# Exploring a nanobody interface with Gar1

The target is the H/ACA RNA-protein complex protein Gar1 from Candidatus Marsarchaeota group 2: MRKLGKVLHYSKVSKRLIVKSKEADPVRGYVADKTGYIIGKVDEVFGPTGEPYFAIKPYSKIEPTKYLGEEVFLVPYSEQKGETRKGSRKASLRAGRKSSR

The starting nanobody is: QVQLQESGGGLVQAGGSLRLSCAASGNLNRIGRMGWYRQAPGKERELVAGIFFSGDTNYADSVKGRFTISRDNAKNTVYLQMNSLKPEDTAVYYCAVQLLRYGDDGGSDDYWGQGTQVTVSS

Predicted structure:
Amino acid sequence: MRKLGKVLHYSKVSKRLIVKSKEADPVRGYVADKTGYIIGKVDEVFGPTGEPYFAIKPYSKIEPTKYLGEEVFLVPYSEQKGETRKGSRKASLRAGRKSSR
Amino acid sequence: QVQLQESGGGLVQAGGSLRLSCAASGNLNRIGRMGWYRQAPGKERELVAGIFFSGDTNYADSVKGRFTISRDNAKNTVYLQMNSLKPEDTAVYYCAVQLLRYGDDGGSDDYWGQGTQVTVSS
């Protein structure tokens, strides 16, 4: 798992944890806490390509305010699954839309 | 609908080694993470080691360099090799599995084994 960044904010309107990251690669995947417990997944990547924001959809049983100011970690989608690569494509499309047109 | 069977616990002298095994069976559709936790008398359950579906691992600081987690994907079995055991490692060791649900809301289901006693005598 690789460091994503600290949680800045939990939006009660969108029900997302917001992380500002120095990771410029908009890779989609699961998000884990410092103990490795998977707490949710990347829903959206937005903002500047150099320091994007990651919107994380936490699982419903997760207490999101527990994570304010905490480091969270990205676990990219990989070999084990019935899950497709749609997460990576979705992140790429949003980054691409920002740059062209 | 998931069953976890731990084995390999027991009594060992300080400095010795043990190898724990956890075989998972049942509906194992999407394993996100498998791991080991421990609980000593009067203490809260704590992480020991975990392994993600990706093969990435993480360890508690107290066991780093002494314990090694590994996985046999064909058998859905995770192992904990415990070397240089100390009396402070005495605890009930629990295997845990985090399954990830499909769908937009996502979610996970957590399953725990019954635990296996590890006792390290001085």

The site centres on target T35, G36, Y37 and I38, with Y30, Y59 and V75 offering further nonpolar surface and K61 and E83 offering charges. Numbering is sequential along each chain and follows no antibody scheme. Every structure and outcome here is computed, and none has been tested experimentally. Each design is built on, and compared with, the best so far, called the working design.

## I31->Q / F53->Y

In CDR1, I31 only grazes target Q80, while F53 in CDR2 lies against target Y30, V75, Y77, S78 and Q80. Predicted affinity rises. The backbone of Q31 hydrogen-bonds to target Q80, and Y53 rests on and hydrogen-bonds to target K81. This loop may suit polar partners, though neither replacement is tested alone. Both carry forward.

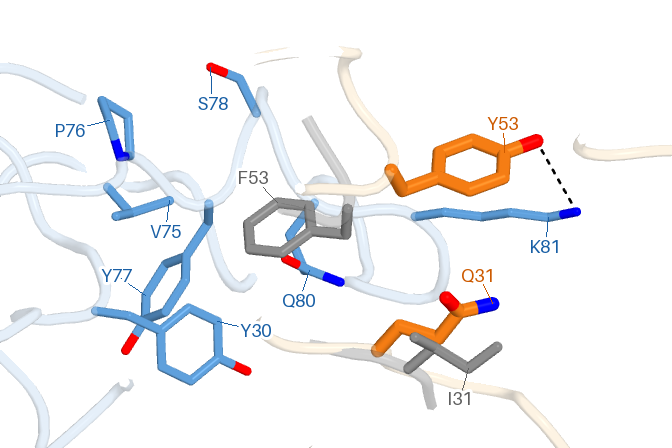
F53->Y and I31->Q, with old side chains in gray, new ones in orange and target residues, including Y30, Q80 and K81, in blue. In every panel, a dashed line is a polar contact in that particular model; the text counts only contacts that most of the models share.

## F52->D / D104->W

F52 in CDR2 covers target M1, G36, I38 and V75, and D104 in CDR3 brushes target R28, K41 and K57. The result is a large predicted loss, with no reliable placement of the binder. Burying a carboxylate on that nonpolar patch is probably costly, although the bulky tryptophan may contribute.

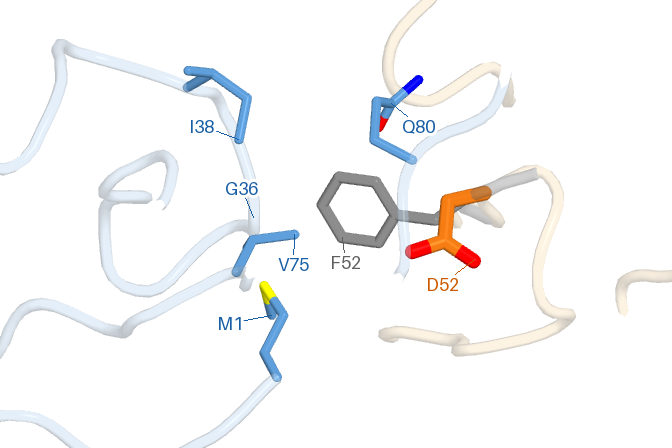
F52->D, laid onto the earlier pose, beside target M1, I38 and V75.

## Y53->Q / G106->I

Y53 holds target K81, while G106 in CDR3 skims target Y59. This design ranks far lower, and its position on Gar1 is uncertain. Losing the aromatic ring or crowding CDR3 with a branched side chain could be responsible.

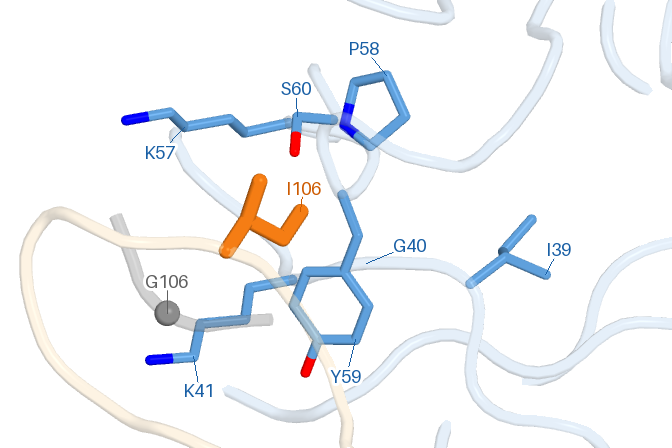
G106->I, laid onto the earlier pose, near target K41, K57 and Y59.

## R30->K / N58->W

R30 in CDR1 hydrogen-bonds to target Y30 and forms a salt bridge with target E83, but lies near the like charge of target K41. N58 in CDR2 grazes target K34, T35 and G36. The pair is predicted to boost binding. K30 keeps both polar links, and W58 lies against target K34 and T35. Added buried surface or reduced repulsion could explain the gain, and this becomes the working design.

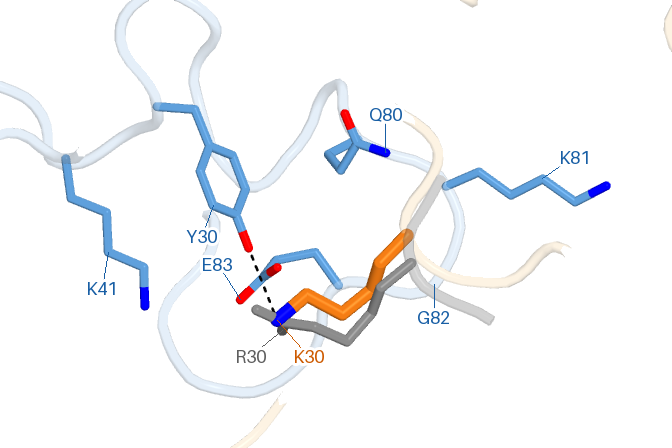
R30->K near target Y30, K41 and E83.

## L100->Y / Y102->L

In CDR3, L100 sits on target Y30 and I38, and Y102 just reaches target G82. Predicted affinity falls sharply. Y100 adds target Y59 and a hydrogen bond to target Q80, and L102 meets target Y30. However, the binder shifts, K30 loses its hydrogen bond and F52 leaves target M1. The new contacts may come at the expense of the overall fit.

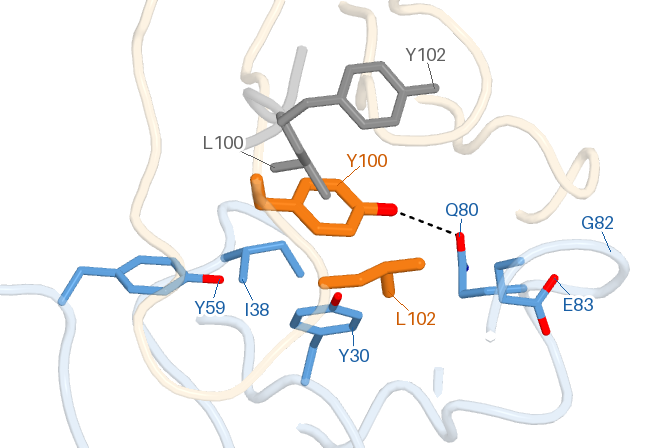
L100->Y and Y102->L with target Y30, I38, Y59 and Q80.

## S108->V / D110->L

In CDR3, S108 touches target Y59 and hydrogen-bonds to target K61, while D110 hydrogen-bonds to target Y37. This design is expected to be a much weaker binder. Both new side chains touch target Y37, but those hydrogen bonds vanish and the binder moves. This part of the site appears to need polar partners.

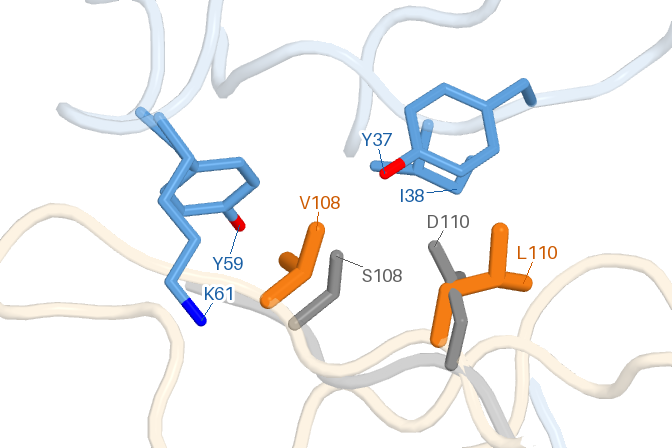
S108->V and D110->L with target Y37, Y59 and K61.

## Q31->L / S54->A / Q98->E

Q31 bonds through its backbone to target Q80, and S54 in CDR2 grazes target M1. Q98 in CDR3 lies on target Y37 and I38, hydrogen-bonding to the latter's backbone. The design ranks far lower. L31 and E98 keep the old contacts, A54 makes no lasting one, and binder D56 stops resting on target M1. These small changes do not explain the loss, though partly burying the E98 charge might.

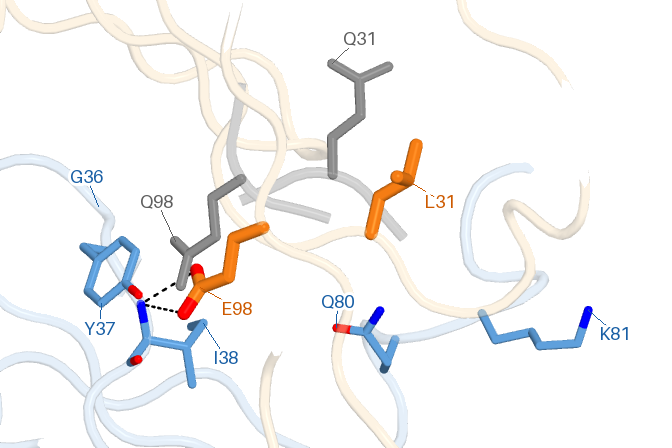
Q98->E and Q31->L with target Y37, I38 and Q80.

## Q31->Y / S54->F / D56->F

Q31 bonds to target Q80, S54 brushes target M1, and D56 in CDR2 hydrogen-bonds to that methionine's backbone. The replacements are predicted to diminish binding. F54 reaches target V75, E79 and Q80, and F56 covers target M1 and G36, but Y31 disengages and W58 leaves target K34. The extra aromatic surface apparently fails to repay the lost hydrogen bonds.

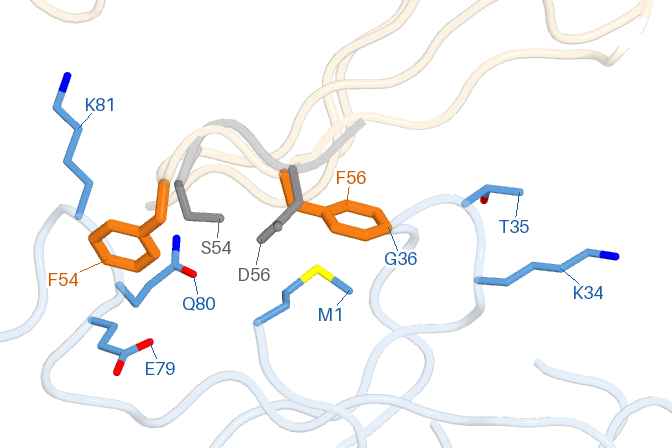
S54->F and D56->F near target M1, G36, E79 and Q80.

## K30->R / D105->G / G106->Y

K30 links to target Y30 and E83, D105 in CDR3 has no consistent partner, and G106 skims target Y59. The outcome is a predicted gain. R30 keeps the salt bridge, while Y106 lies against target K41, K57 and Y59 and hydrogen-bonds to both lysines' backbones. Its ring and hydroxyl plausibly supply the benefit, though G105 may help by loosening the loop. All three replacements enter the working design.

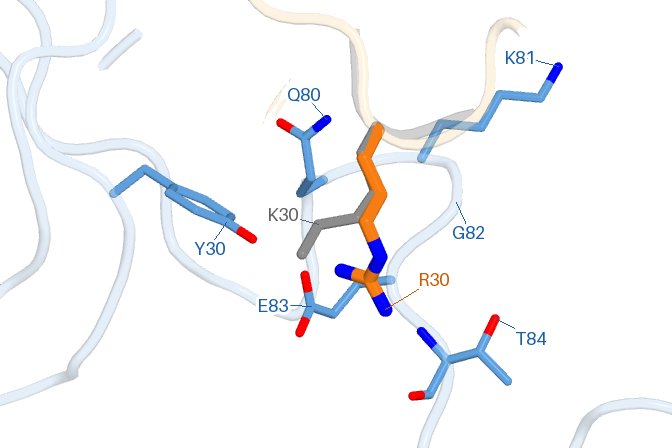
K30->R near target Y30, G82 and E83.

## G32->Q / R33->Y / Y106->W

In CDR1, G32 grazes target I38, and R33 lies along target T35 to Y37, hydrogen-bonding to the threonine. Y106 bonds to target K41 and K57. Predicted affinity falls steeply. Q32 finds no stable partner, Y33 moves to target M1, G36 and I38, and W106 touches the lysines without hydrogen bonds. The binder shifts, and R30 loses its salt bridge. Disturbing CDR1 and removing the hydroxyl could both matter.

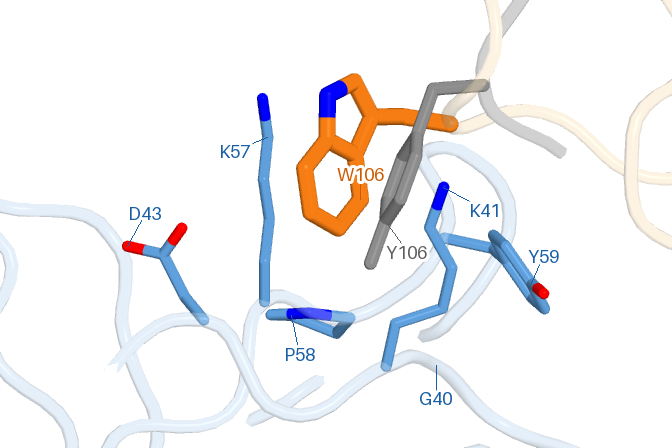
Y106->W with target K41, K57 and Y59.

## F52->L / Y102->H

F52 covers target M1, I38 and V75, while Y102 brushes target T84 and K86. Predicted affinity is essentially unchanged, so the working design stays. L52 meets target M1 and G36, and H102 makes no lasting contact. Position 52 seems to accept a smaller side chain that remains hydrophobic.

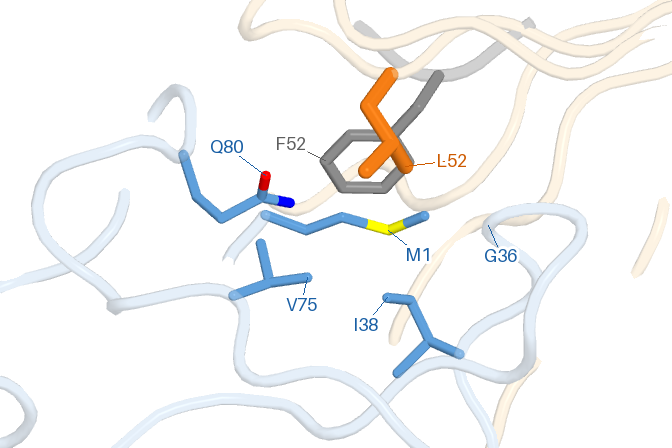
F52->L with target M1, G36, I38 and V75.

## Y53->W / W58->F

Y53 bonds to target K81, and W58 rests on target K34 and T35. A large predicted loss follows. W53 disengages, F58 settles on target M1, T35 and G36, and the shifted binder loses polar links from R30, Q31 and R33. Being aromatic seems insufficient here, as ring shape and hydrogen bonding probably count too.

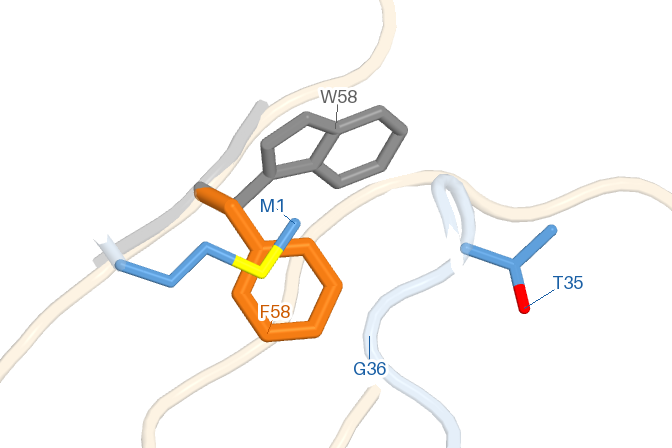
W58->F, with the old binder laid onto the new pose, near target M1, T35 and G36.

## Q98->R / Y106->G

Both residues hydrogen-bond to the target's backbone, Q98 at I38 and Y106 at K41 and K57. The design ranks far lower and has no dependable binding position. Arginine may be too long for the central position, while glycine removes the tyrosine's ring and hydroxyl.

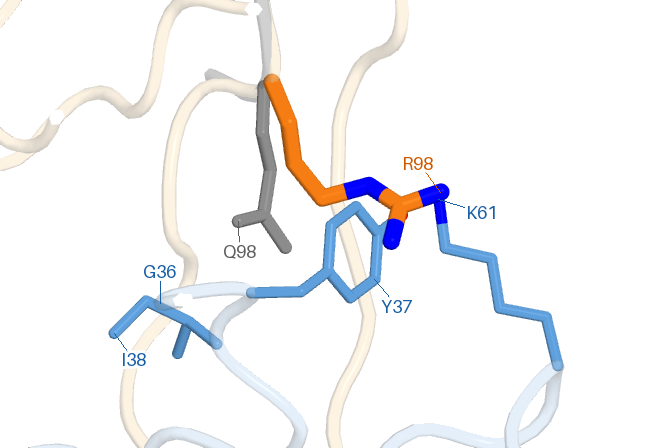
Q98->R, laid onto the earlier pose, beside target Y37 and I38.

## R30->N / G107->F / D110->Y

R30 and D110 form salt bridges with target E83 and K61 respectively, and G107 in CDR3 grazes target Y59. This is expected to be a much weaker binder, and it cannot be placed with confidence. Removing both charges is a plausible cause, as is added bulk at position 107.

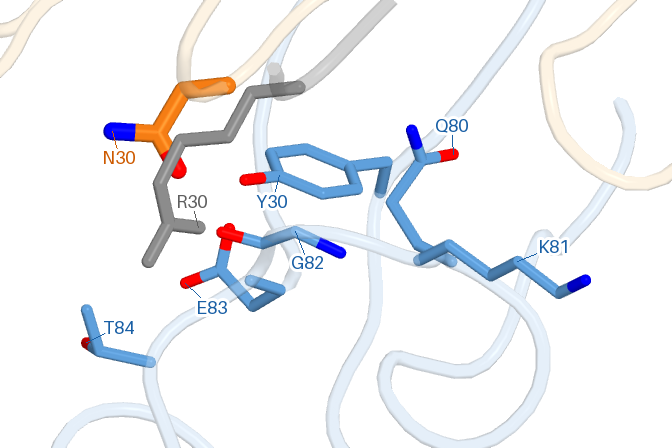
R30->N near target Y30 and E83.

## F52->L / D110->F

F52 covers the patch around target M1, while D110 bonds to target Y37 and K61. Predicted affinity falls. L52 behaves as before, F110 merely leans on target Y37, and Y106 loses its hydrogen bonds. Since L52 is tolerated alongside H102, losing the aspartate is the likelier cause.

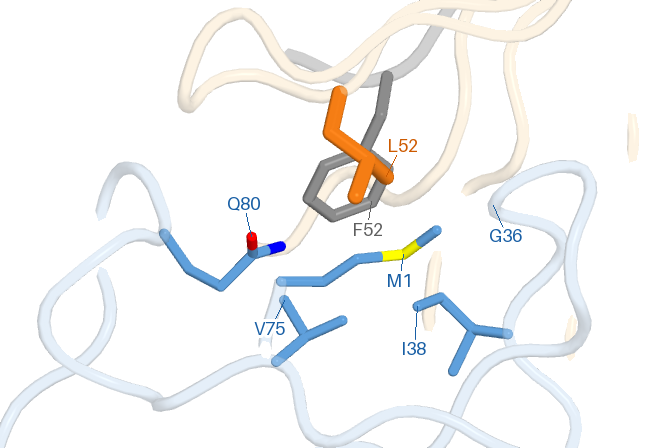
F52->L beside target M1, G36, I38 and V75.

## Q98->R / Y102->R / S108->V

Q98 holds target Y37 and I38, Y102 brushes target T84 and K86, and S108 bonds to target K61. The replacements are predicted to diminish binding greatly. The nanobody docks differently, with R98 bonding to target T35, R102 bonding to target Y30 and V108 disengaged. The original arrangement probably cannot accommodate this combination.

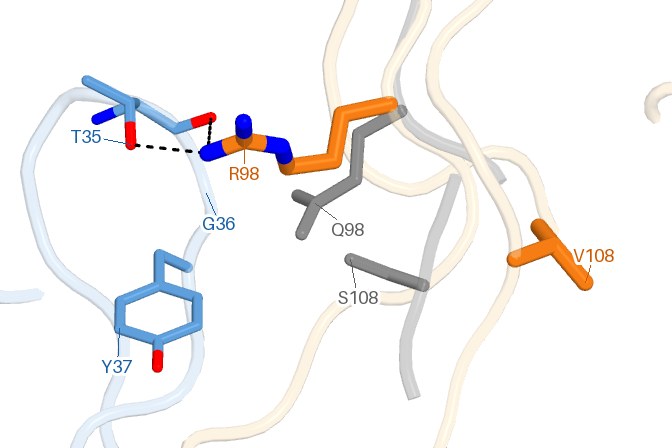
Q98->R and S108->V, with the old binder laid onto the new pose, near target T35, G36 and Y37.

## L100->H / D109->S / D110->E

L100 sits on target Y30 and I38, D109 grazes target K61, and D110 bonds to target Y37 and K61. The design ranks lower. H100 gains hydrogen bonds to target Y59 and Q80, but S109 has no regular partner, E110 lacks the aspartate's polar links, and Y106 loses its hydrogen bonds. Glutamate keeps the charge, so reach may also matter at position 110.

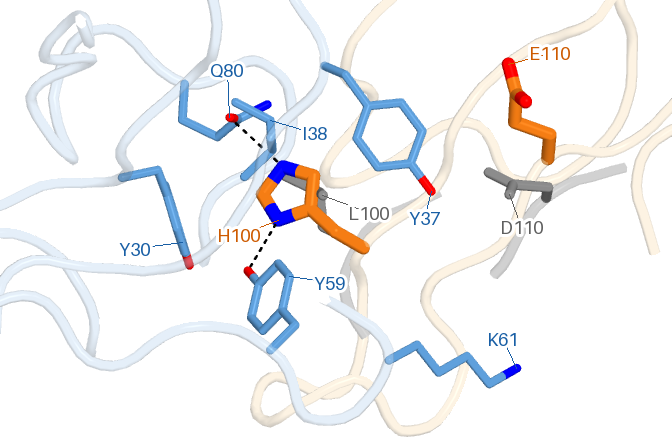
L100->H and D110->E with target Y37, Y59, K61 and Q80.

## W58->L / L100->P / Y106->G

W58 covers target K34 and T35, L100 target Y30 and I38, and Y106 target K41, K57 and Y59. The predicted loss is large. The binder adopts another orientation, with L58 on target K34 and F73, P100 on target M1 and I38, and G106 hardly in contact. Shrinking these side chains together probably removes surface that orients the nanobody.

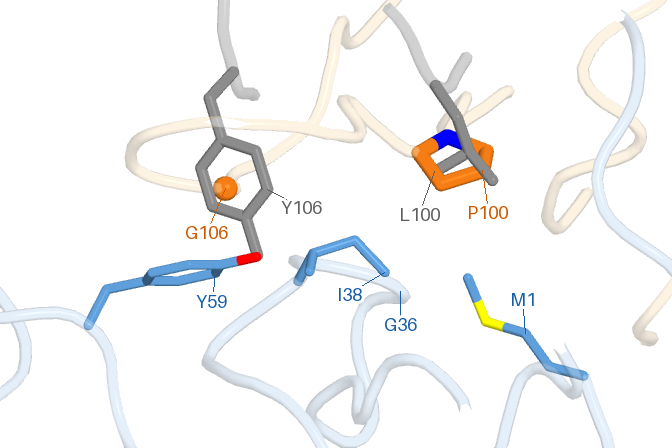
Y106->G and L100->P, with the old binder laid onto the new pose, near target M1, I38 and Y59.

## The resulting design

The best design comes from K30->R / D105->G / G106->Y and ranks far higher than the start in predicted binding. With position 30 back to arginine, its net replacements are I31->Q / F53->Y / N58->W / D105->G / G106->Y.

Its sequence is: QVQLQESGGGLVQAGGSLRLSCAASGNLNRQGRMGWYRQAPGKERELVAGIFYSGDTWYADSVKGRFTISRDNAKNTVYLQMNSLKPEDTAVYYCAVQLLRYGDGYGSDDYWGQGTQVTVSS

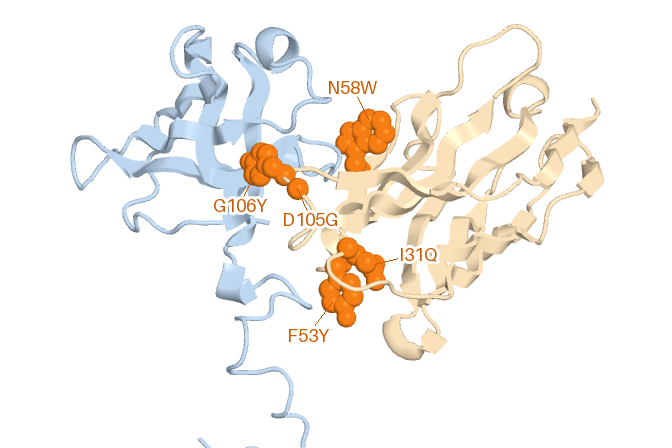
The whole final complex, with Gar1 in pale blue, the nanobody in pale orange and side chains that differ from the start as orange spheres.

## What Gar1 wants from a binder

The predictions favor a hydrophobic centre, with binder F52 (or perhaps leucine) on the patch around target M1 and L100 on target Y30 and I38. Beside them, neutral Q98 bonds to the target's backbone, while R33, W58 and framework L47 gather around target T35.

Around this centre, they favor side chains that make specific polar links: tyrosines at binder 53 and 106 against target lysines, a positive residue at 30 for target E83, and short S108 and D110 for target K61 and Y37.

They disfavor charge at binder 52 or 98, hydrophobic replacements at 108 and 110, and extra bulk that displaces existing hydrogen bonds. Because every design combines replacements, each of these single-position preferences remains an inference.